# A nanobody against NIF3, read through its interface

The target is the NGG1p interacting factor NIF3 from Bdellovibrionota, possibly a single domain of the full protein.

Target sequence: MKKIVFFVPIDHSEAVKEAVFKAGAGKIGHYDQCCFETLGTGQFRPLEGSSAFLGLVGEVEKVEEMRVEMVCENNLIGSVIDALKIAHPYETPAYEVYSLEEY

Starting nanobody: QVQLVESGGGLVQAGGSLRLSCAASGFTSDDLSFHWYRQAPGKEREWVAAIKWRRGSTHYADSVKGRFTISRDNAKNTVYLQMNSLKPEDTAVYYCNVVVEYSGYGYRDYWGQGTQVTVSS

Computed backbone of the complex, before any changes:
């Protein structure tokens, strides 16, 4: 069993969730589309050479975004990651995958 | 300032076509994606289509696949939504949205004012 965690702009979370659910993530027993979401604050500080807008280099920026987590069968995780990358608004989405121990 | 201006909406008969435009200005990064959303009266806003600017890769909601095509003109900083085989259920205000990605832990997004599409039966 895998757990996938990804970070997504708030207005895009539903579309990305739909894509990963369609790939088979978030199935638990007789339920599908299972996930947990947390509204959080993304933070970054642009450095020189970044594509900073309006001269914000050197200032910490903060933005609300969703942290979304769900479980996924081991054999589906590759397809789920592919679906995430296609649907996510970023060229390089922030995501992590964890292997879960069974008890 | 970042500005997004949608145009091309209107009234069209079922089975007809429209092309929406989203003209963008004020962007200096190519780490961004353009999206079309739509919102029908009394419904939640739904995602329609996206194009990633750097690579030009596209994807679509199932409800519009095969009928709608998103495209771009890099020289004009403009994104298009070609809508064919229109149905009354496509009636909505269509919004252009841009997401500018930063470090993977941050973004900025921008929304246009919307353009009305009405499909009569």
């Amino acid at each position: 069993m895998k757990k996938i965690v990804f970070f997504v702009p708030i207005d895009h979370s539903e579309a990305v969730k739909e894509a990963v659910f369609k790939a088979g993530a978030g199935k638990i027993g007789h339920y599908d589309q299972c996930c947990f979401e947390t509204l959080g604050t993304g933070q970054f500080r642009p450095l020189e050479g970044s594509s900073a807008f309006l001269g914000l280099v050197g200032e910490v920026e903060k933005v609300e975004e969703m942290r979304v987590e769900m479980v996924c069968e081991n054999n589906l995780i590759g397809s789920v990651i592919d679906a995430l990358k296609i649907a996510h608004p970023y060229e390089t989405p922030a995501y992590e995958v964890y292997s879960l121990e069974e008890y | 300032q970042v500005q997004l201006v949608e145009s091309g909406g209107g009234l069209v008969q079922a089975g007809g076509s429209l092309r929406l435009s989203c003209a963008a200005s004020g962007f200096t990064s190519d780490d961004l994606s353009f999206h079309w959303y739509r919102q029908a009266p009394g419904k939640e806003r739904e995602w329609v289509a996206a194009i990633k600017w750097r690579r030009g890769s596209t994807h679509y909601a199932d409800s519009v696949k095969g009928r709608f095509t998103i495209s771009r003109d890099n020289a004009k900083n403009t994104v298009y939504l070609q809508m064919n085989s229109l149905k009354p259920e496509d009636t909505a205000v269509y919004y252009c949205n841009v997401v500018v990605e930063y470090s993977g832990y941050g973004y900025r997004d921008y929304w246009g004012q919307g353009t009305q599409v009405t499909v009569s039966s």

Structures and outcomes alike were computed, not measured: the effect of each mutation was inferred from how a structure prediction model judged the interface.

## CDR3, from Glu101 to Arg108

The first mutant carried Glu101Thr in CDR3, and its predicted binding was greatly reduced, so the starting design stayed on as the parent. In the parent, the Glu101 side chain packed against the target's Tyr90 and Glu91 and hydrogen-bonded to the backbone of Glu91 and Thr92. Thr101 could not be placed with confidence. Threonine is shorter and uncharged, so it probably could not replace those contacts.

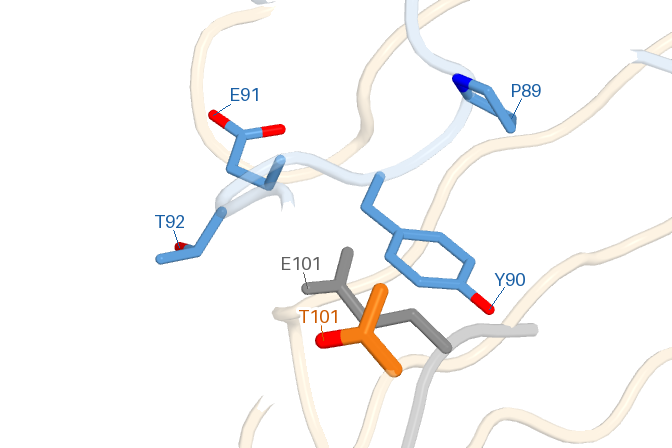
Close-up of Glu101Thr, with the old side chain in gray, the new one in orange and target residues Pro89, Tyr90, Glu91 and Thr92 in blue. Only one of the repeated predictions is pictured each time, with dashes for its possible hydrogen bonds; the text goes by what most predictions agree on, which may be fewer bonds.

Next came Ser103His, two residues further along the loop. This mutation is expected to hurt affinity badly, and the parent was kept. Ser103 had made only marginal contact with the target's Phe44, so there was little to lose there, and His103 had no reliable position in the model. The contacts do not explain the size of the drop; a plausible guess is that the bulkier ring fits poorly where a small serine sat.

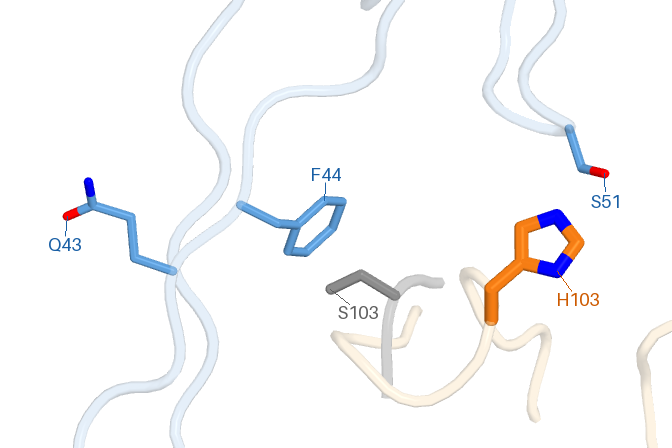
Close-up of Ser103His near target residues Gln43, Phe44 and Ser51.

Glu101Asp returned to the first position with a gentler change, keeping the negative charge and shortening the side chain by one carbon. Predicted binding was again greatly reduced, and the parent did not change. The parent's Glu101 contacts with Tyr90, Glu91 and Thr92 were the ones at stake, and Asp101 was not confidently placed. Since the charge was retained, the length of glutamate seems to matter here.

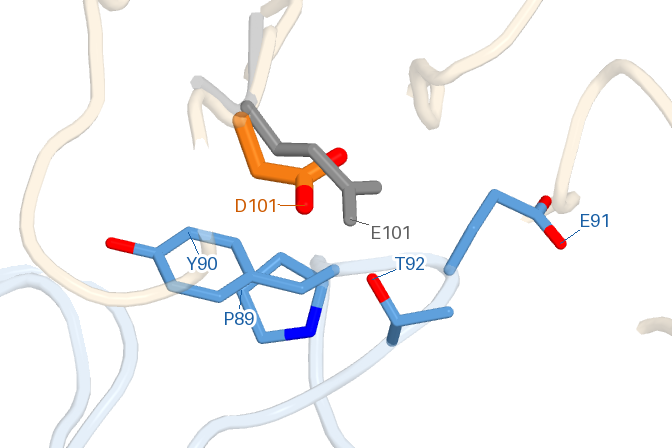
Close-up of Glu101Asp near target residues Pro89, Tyr90, Glu91 and Thr92.

Arg108Thr altered the far end of CDR3 and left predicted binding essentially unchanged. With no gain to carry forward, the parent stayed. Arg108 had formed a salt bridge with the target's Glu61, whereas Thr108 made no steady contact with the target. The model therefore seems to give that salt bridge little weight in this parent.

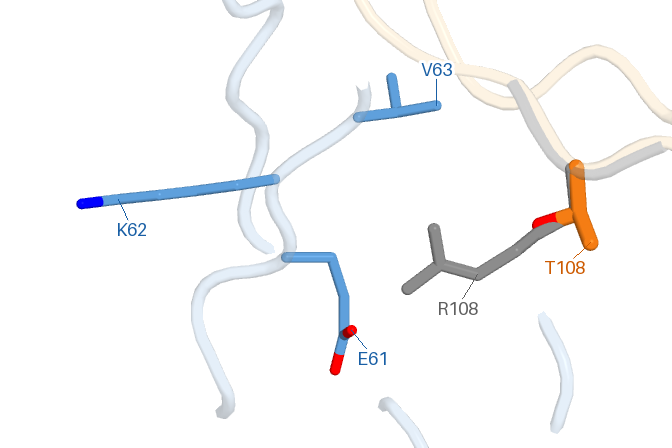
Close-up of Arg108Thr near target residues Glu61, Lys62 and Val63.

For Tyr102Phe, which removes a single hydroxyl group, predicted binding was reduced, though less severely than for the Glu101 mutants. The parent was retained. Tyr102 had packed on the target's Phe44, something phenylalanine could in principle also do, yet Phe102 was not placed with confidence. No hydrogen bond from the tyrosine was seen in the parent, so the contacts leave this result unexplained.

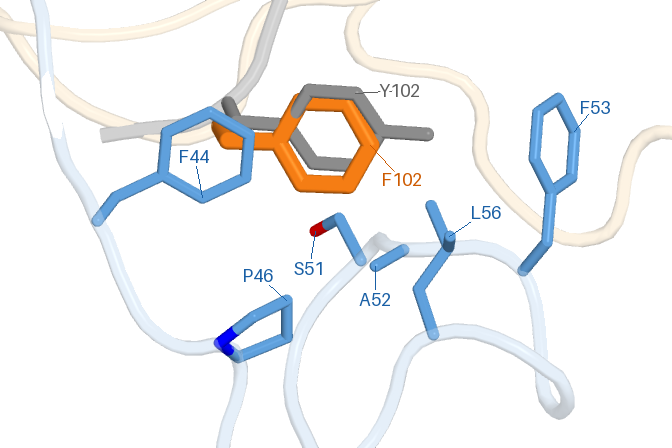
Close-up of Tyr102Phe near target residues Phe44, Pro46, Ser51, Ala52, Phe53 and Leu56.

The Tyr107Gln mutant swapped an aromatic ring for a polar, flexible chain, and it is expected to bind far less well than the parent, which remained in place. Tyr107 had packed against Pro9, Val63 and Tyr90 of the target while its side chain hydrogen-bonded to the backbone of Glu64. Gln107 had no dependable position. Glutamine can form hydrogen bonds but has no ring, so the loss of aromatic packing is the likeliest cause.

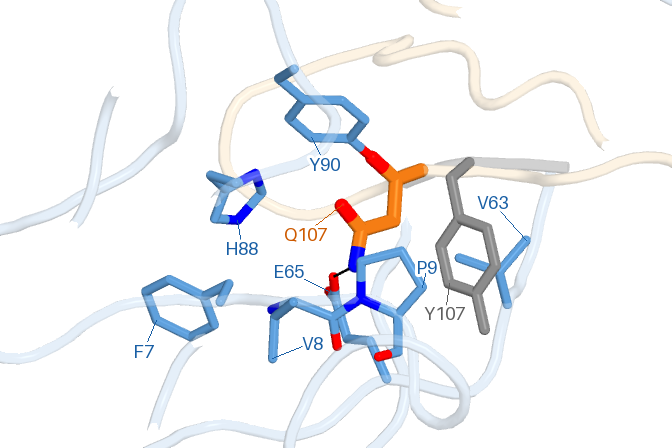
Close-up of Tyr107Gln near target residues Phe7, Val8, Pro9, Val63, Glu65, His88 and Tyr90.

Gly104Trp put the largest side chain in place of the smallest, and predicted affinity stayed about the same; the parent was not replaced. Gly104 had only grazed Phe7, Glu65, Tyr90 and Ala94. Trp104 packed on Ala94, and the binder's Arg55 gained packing on Glu91. Against that, Val99 no longer packed on Tyr90, nor Glu101 on Glu91. The new contacts may simply have been offset by those lost.

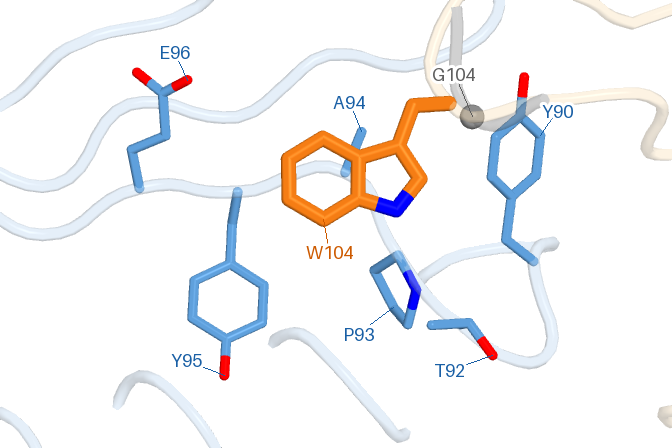
Close-up of Gly104Trp near target residues Tyr90, Thr92, Pro93, Ala94, Tyr95 and Glu96.

## Ser33 of CDR1 and Lys52 of CDR2

One mutant combined Ser33Thr in CDR1 with Lys52Tyr in CDR2. The pair is expected to reduce affinity strongly, and the parent was kept. Ser33 had packed on the target's Pro89 and hydrogen-bonded to its backbone. Lys52 had hydrogen-bonded to the backbone of Lys85, His88 and Tyr90 and packed on Glu91. Neither new side chain was confidently placed, and this mutant alone cannot show which change did the harm.

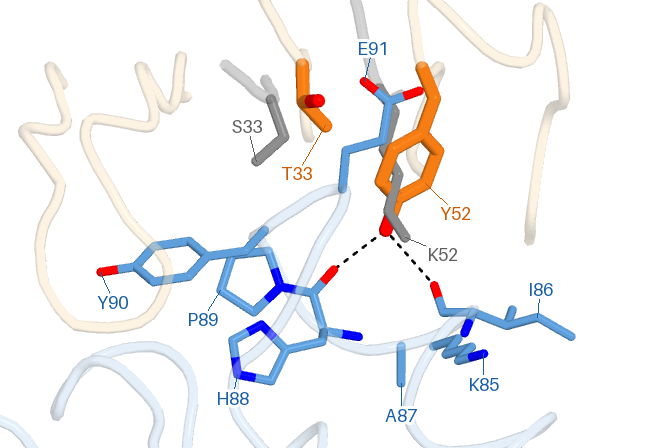
Close-up of Ser33Thr and Lys52Tyr near target residues Lys85, Ile86, Ala87, His88, Pro89, Tyr90 and Glu91.

## The middle of CDR3, with CDR1 alongside

Gly106Asn gave a side chain to a glycine in the middle of CDR3. Predicted binding was improved, and this mutant became the new parent. Gly106 had only brushed Phe44, Val63, Glu65 and Tyr90. Asn106 packed on Phe44, its side chain hydrogen-bonded to Glu65, and its backbone hydrogen-bonded to Tyr90. Nearby, Gly104 gained a backbone-to-backbone hydrogen bond with Ala94, while Tyr105 lost one with Gln43. The likely benefit is that a polar side chain now used a surface the glycine had left almost untouched.

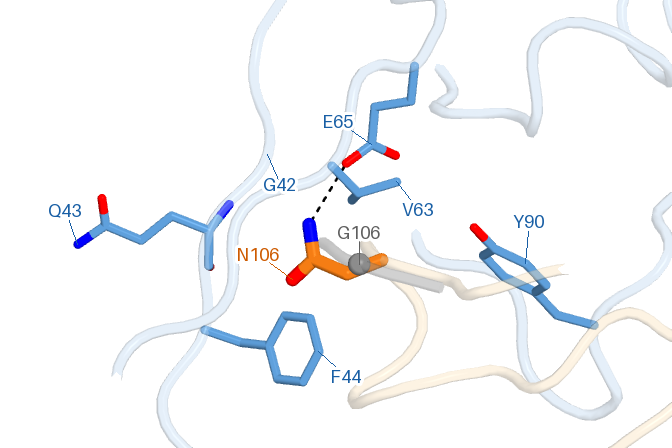
Close-up of Gly106Asn near target residues Gly42, Gln43, Phe44, Val63, Glu65 and Tyr90.

On this Asn106 parent, Phe27Tyr in CDR1 was combined with Glu101Asp. Predicted binding was greatly reduced, and the Asn106 parent stayed. Phe27 had packed on the target's Phe53, and Glu101 had kept its contacts with Tyr90, Glu91 and Thr92; neither replacement was reliably positioned. Glu101Asp alone had been just as damaging in the starting design, so it could account for the result, but the share due to Phe27Tyr remains unknown.

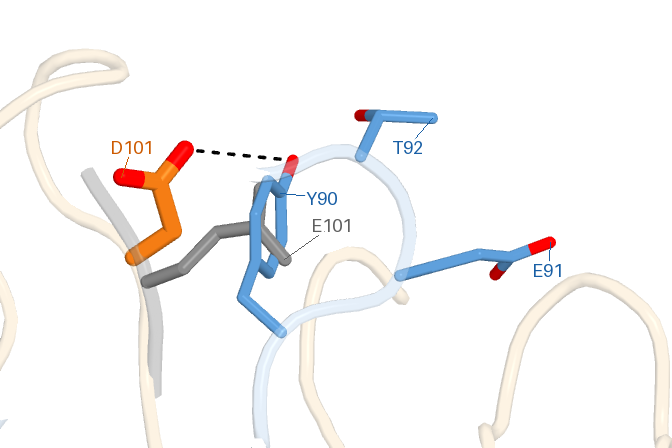
Close-up of Glu101Asp near target residues Tyr90, Glu91 and Thr92.

Tyr105Trp exchanged one aromatic residue for a larger one, and it is expected to hurt binding severely; Asn106 with Tyr105 remained the parent. Tyr105 had packed on Phe7 and Ala94 and hydrogen-bonded to Glu96. Trp105 kept the packing but not the hydrogen bond. Around it, Asn106 gave up its hydrogen bond to Glu65 for one to the backbone of Gln43, and Arg108 lost one to the backbone of Lys62. The lost polar contacts probably outweighed the retained packing.

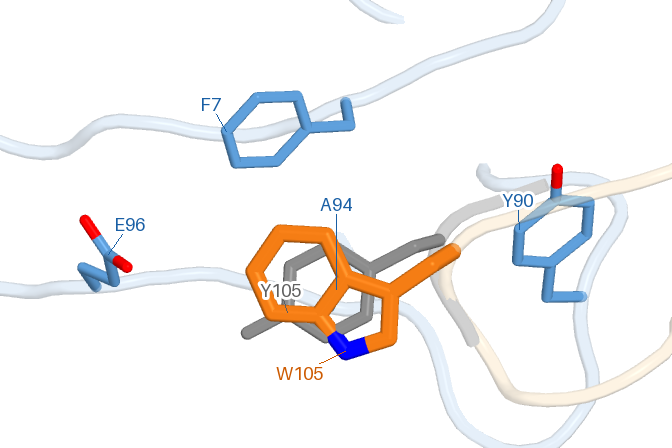
Close-up of Tyr105Trp near target residues Phe7, Tyr90, Ala94 and Glu96.

Asp30Thr in CDR1 was then paired with Asn106Trp. Together they are expected to enhance affinity, and the double mutant became the parent. Residue 30 made no steady contact with the target either before or after. At position 106, asparagine's hydrogen bonds to Glu65 and Tyr90 gave way to tryptophan packing on Gly42, Phe44 and Val63. Arg54 gained a hydrogen bond to Thr92, while His35 and Tyr37 lost some contacts with Pro89, Asp11 and His12. The broad aromatic surface of Trp106 suits Phe44 and Val63 and may underlie the gain, but this mutant does not separate it from Asp30Thr.

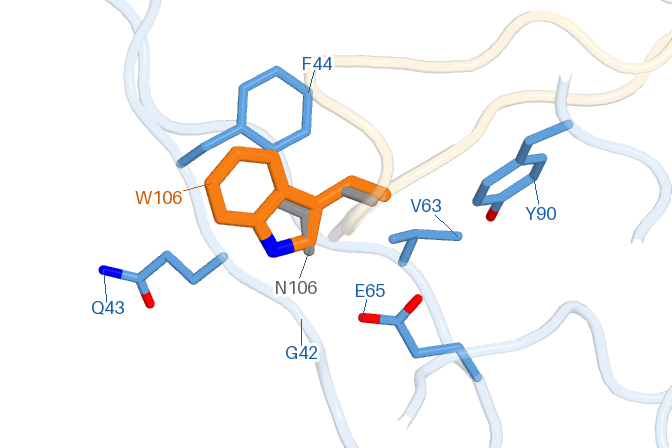
Close-up of Asn106Trp near target residues Gly42, Gln43, Phe44, Val63, Glu65 and Tyr90.

Trp106Gly took position 106 back to glycine while leaving Thr30 in place. Predicted affinity dropped sharply, so Trp106 stayed in the parent. Gly106 merely skimmed Phe44, Val63, Glu65 and Tyr90. His35 and Tyr37 recovered their contacts with Pro89, Asp11 and His12, but Arg54 lost its hydrogen bond to Thr92, Arg55 its backbone hydrogen bond to Glu91, and Gly104 its bond with Ala94. Losing the large aromatic side chain is the probable cause, which supports a real role for Trp106 in this parent.

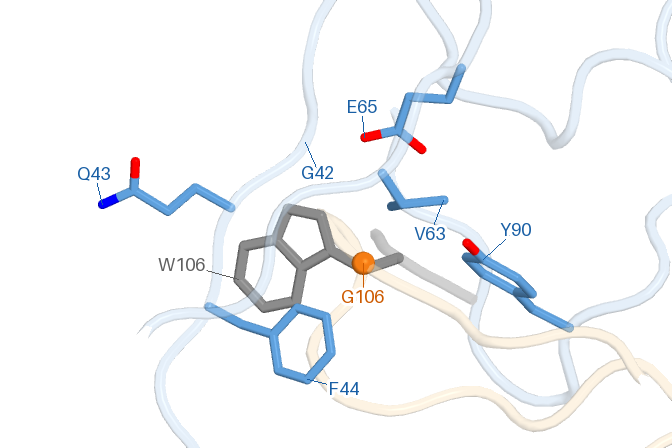
Close-up of Trp106Gly near target residues Gly42, Gln43, Phe44, Val63, Glu65 and Tyr90.

## CDR2, CDR1 and the two ends of CDR3

Lys52Tyr was now made on its own, and it is expected to weaken binding greatly; the parent kept its lysine. Lys52 had hydrogen-bonded to the backbone of Lys85, Ile86 and His88 and packed on Pro89, Tyr90 and Glu91. Tyr52 preserved the packing and the bond to His88 but lost those to Lys85 and Ile86. Tyrosine also lacks the positive charge that suits a site beside Glu91, so packing alone appears not to be enough.

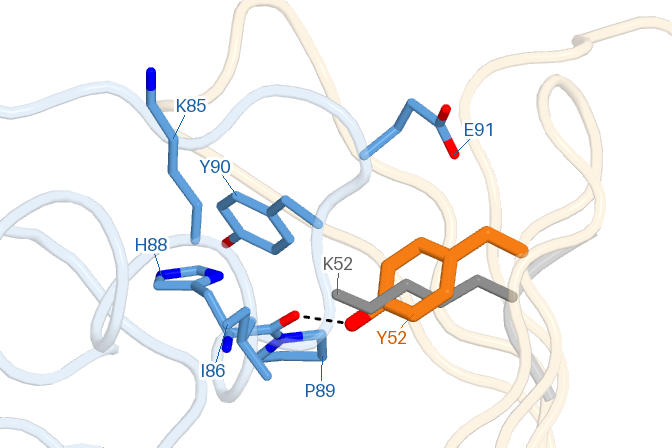
Close-up of Lys52Tyr near target residues Lys85, Ile86, His88, Pro89, Tyr90 and Glu91.

Glu101Thr was repeated in the Trp106 parent. Predicted binding was again much reduced, and the parent held. As in the starting design, Glu101 had packed on Tyr90 and Glu91 and hydrogen-bonded to the backbone of Glu91 and Thr92, while Thr101 had no trustworthy placement. The need for glutamate's longer, charged side chain thus seems to persist alongside Trp106.

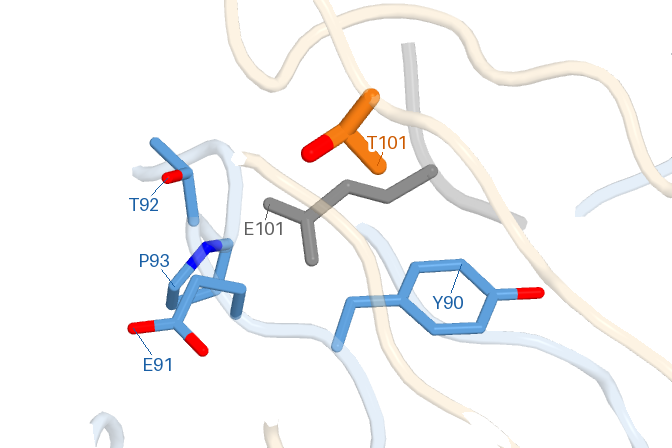
Close-up of Glu101Thr near target residues Tyr90, Glu91, Thr92 and Pro93.

Ser33Ala removed only a hydroxyl group from CDR1, and the mutation is expected to hurt affinity heavily. The parent kept Ser33. The serine side chain had hydrogen-bonded to the backbone of Pro89; Ala33 scarcely reached that residue. Tyr102 gained packing on Phe53, without rescuing the mutant. The lost hydrogen bond is the simplest explanation.

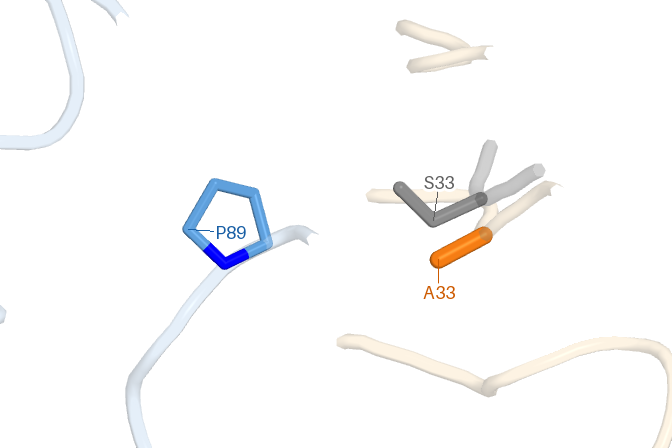
Close-up of Ser33Ala near target residue Pro89.

Ser33Tyr was combined with Arg54Leu in CDR2. The predicted effect was a large reduction in binding, and the parent was retained. Ser33 had supplied the hydrogen bond to Pro89, while Arg54 had packed on Glu91, bonded to it through its backbone and hydrogen-bonded to Thr92. Neither Tyr33 nor Leu54 was confidently placed. Replacing serine's small hydroxyl or arginine's charge could each be harmful, and the two effects cannot be separated.

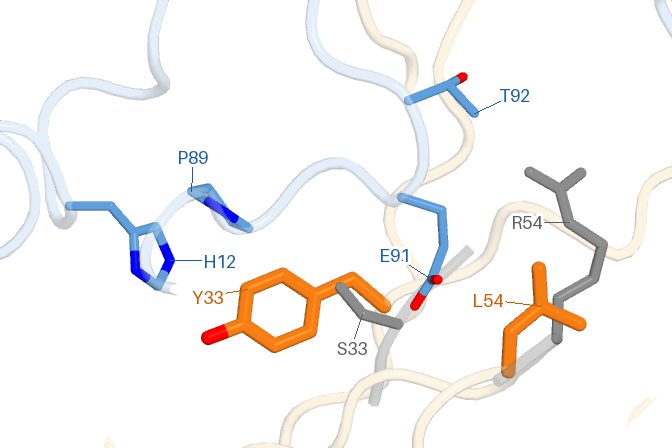
Close-up of Ser33Tyr and Arg54Leu near target residues His12, Pro89, Glu91 and Thr92.

Arg108Glu reversed the charge at the end of CDR3, and predicted binding was greatly reduced, leaving the parent as it was. Arg108 had formed a salt bridge with Glu61 and hydrogen-bonded to the backbone of Lys62. Glu108 instead packed on Leu56 and brought its negative charge close to that of Glu61. Repulsion between the two is the likely problem, and it fits the earlier Arg108Thr result, in which an uncharged residue was tolerated.

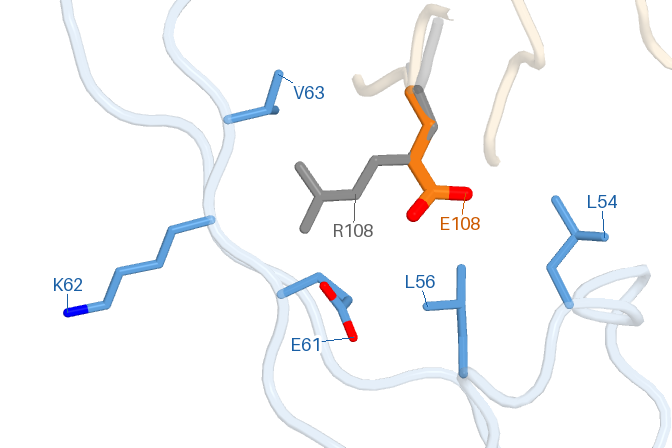
Close-up of Arg108Glu near target residues Leu54, Leu56, Glu61, Lys62 and Val63.

## The best design

The best design overall was the double mutant with Thr30 and Trp106. It is predicted to bind far better than the starting nanobody, although the model was only moderately confident in its interface.

Best design: QVQLVESGGGLVQAGGSLRLSCAASGFTSTDLSFHWYRQAPGKEREWVAAIKWRRGSTHYADSVKGRFTISRDNAKNTVYLQMNSLKPEDTAVYYCNVVVEYSGYWYRDYWGQGTQVTVSS

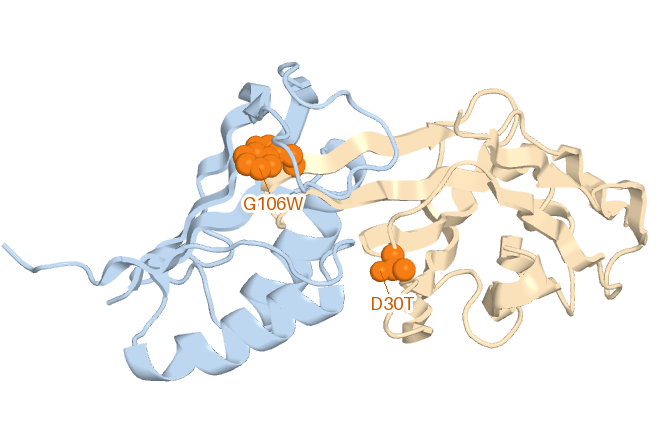
The whole final complex, with the target in pale blue, the binder in pale orange and the side chains that differ from the start as orange spheres.

## What this target wants from a binder

The predictions favor a binder that holds the target's loop from His88 to Thr92 with precise polar contacts and covers Phe44 and Val63 with an aromatic side chain.

On the loop, position 101 favors glutamate: both the shorter aspartate and the uncharged threonine were costly. Position 33 favors a small side chain with a hydroxyl, since alanine alone was harmful; threonine and tyrosine were tried only alongside other mutations. Position 52 favors lysine, whose hydrogen bonds to the target backbone tyrosine only partly replaced.

In the middle of CDR3, position 106 favors a side chain that fills space. Asparagine improved on glycine, and tryptophan did well in the best design, though the part played by Asp30Thr is unresolved. Tyrosine is favored at 102, 105 and 107, where each replacement tried was predicted to weaken binding, even when it was aromatic at 102 and 105.

Some positions are more forgiving. Position 104 accepted tryptophan without benefit. Position 108 tolerated threonine in the starting design, but a negative charge beside Glu61 is best avoided. Histidine at 103 is also disfavored, for reasons the contacts do not reveal.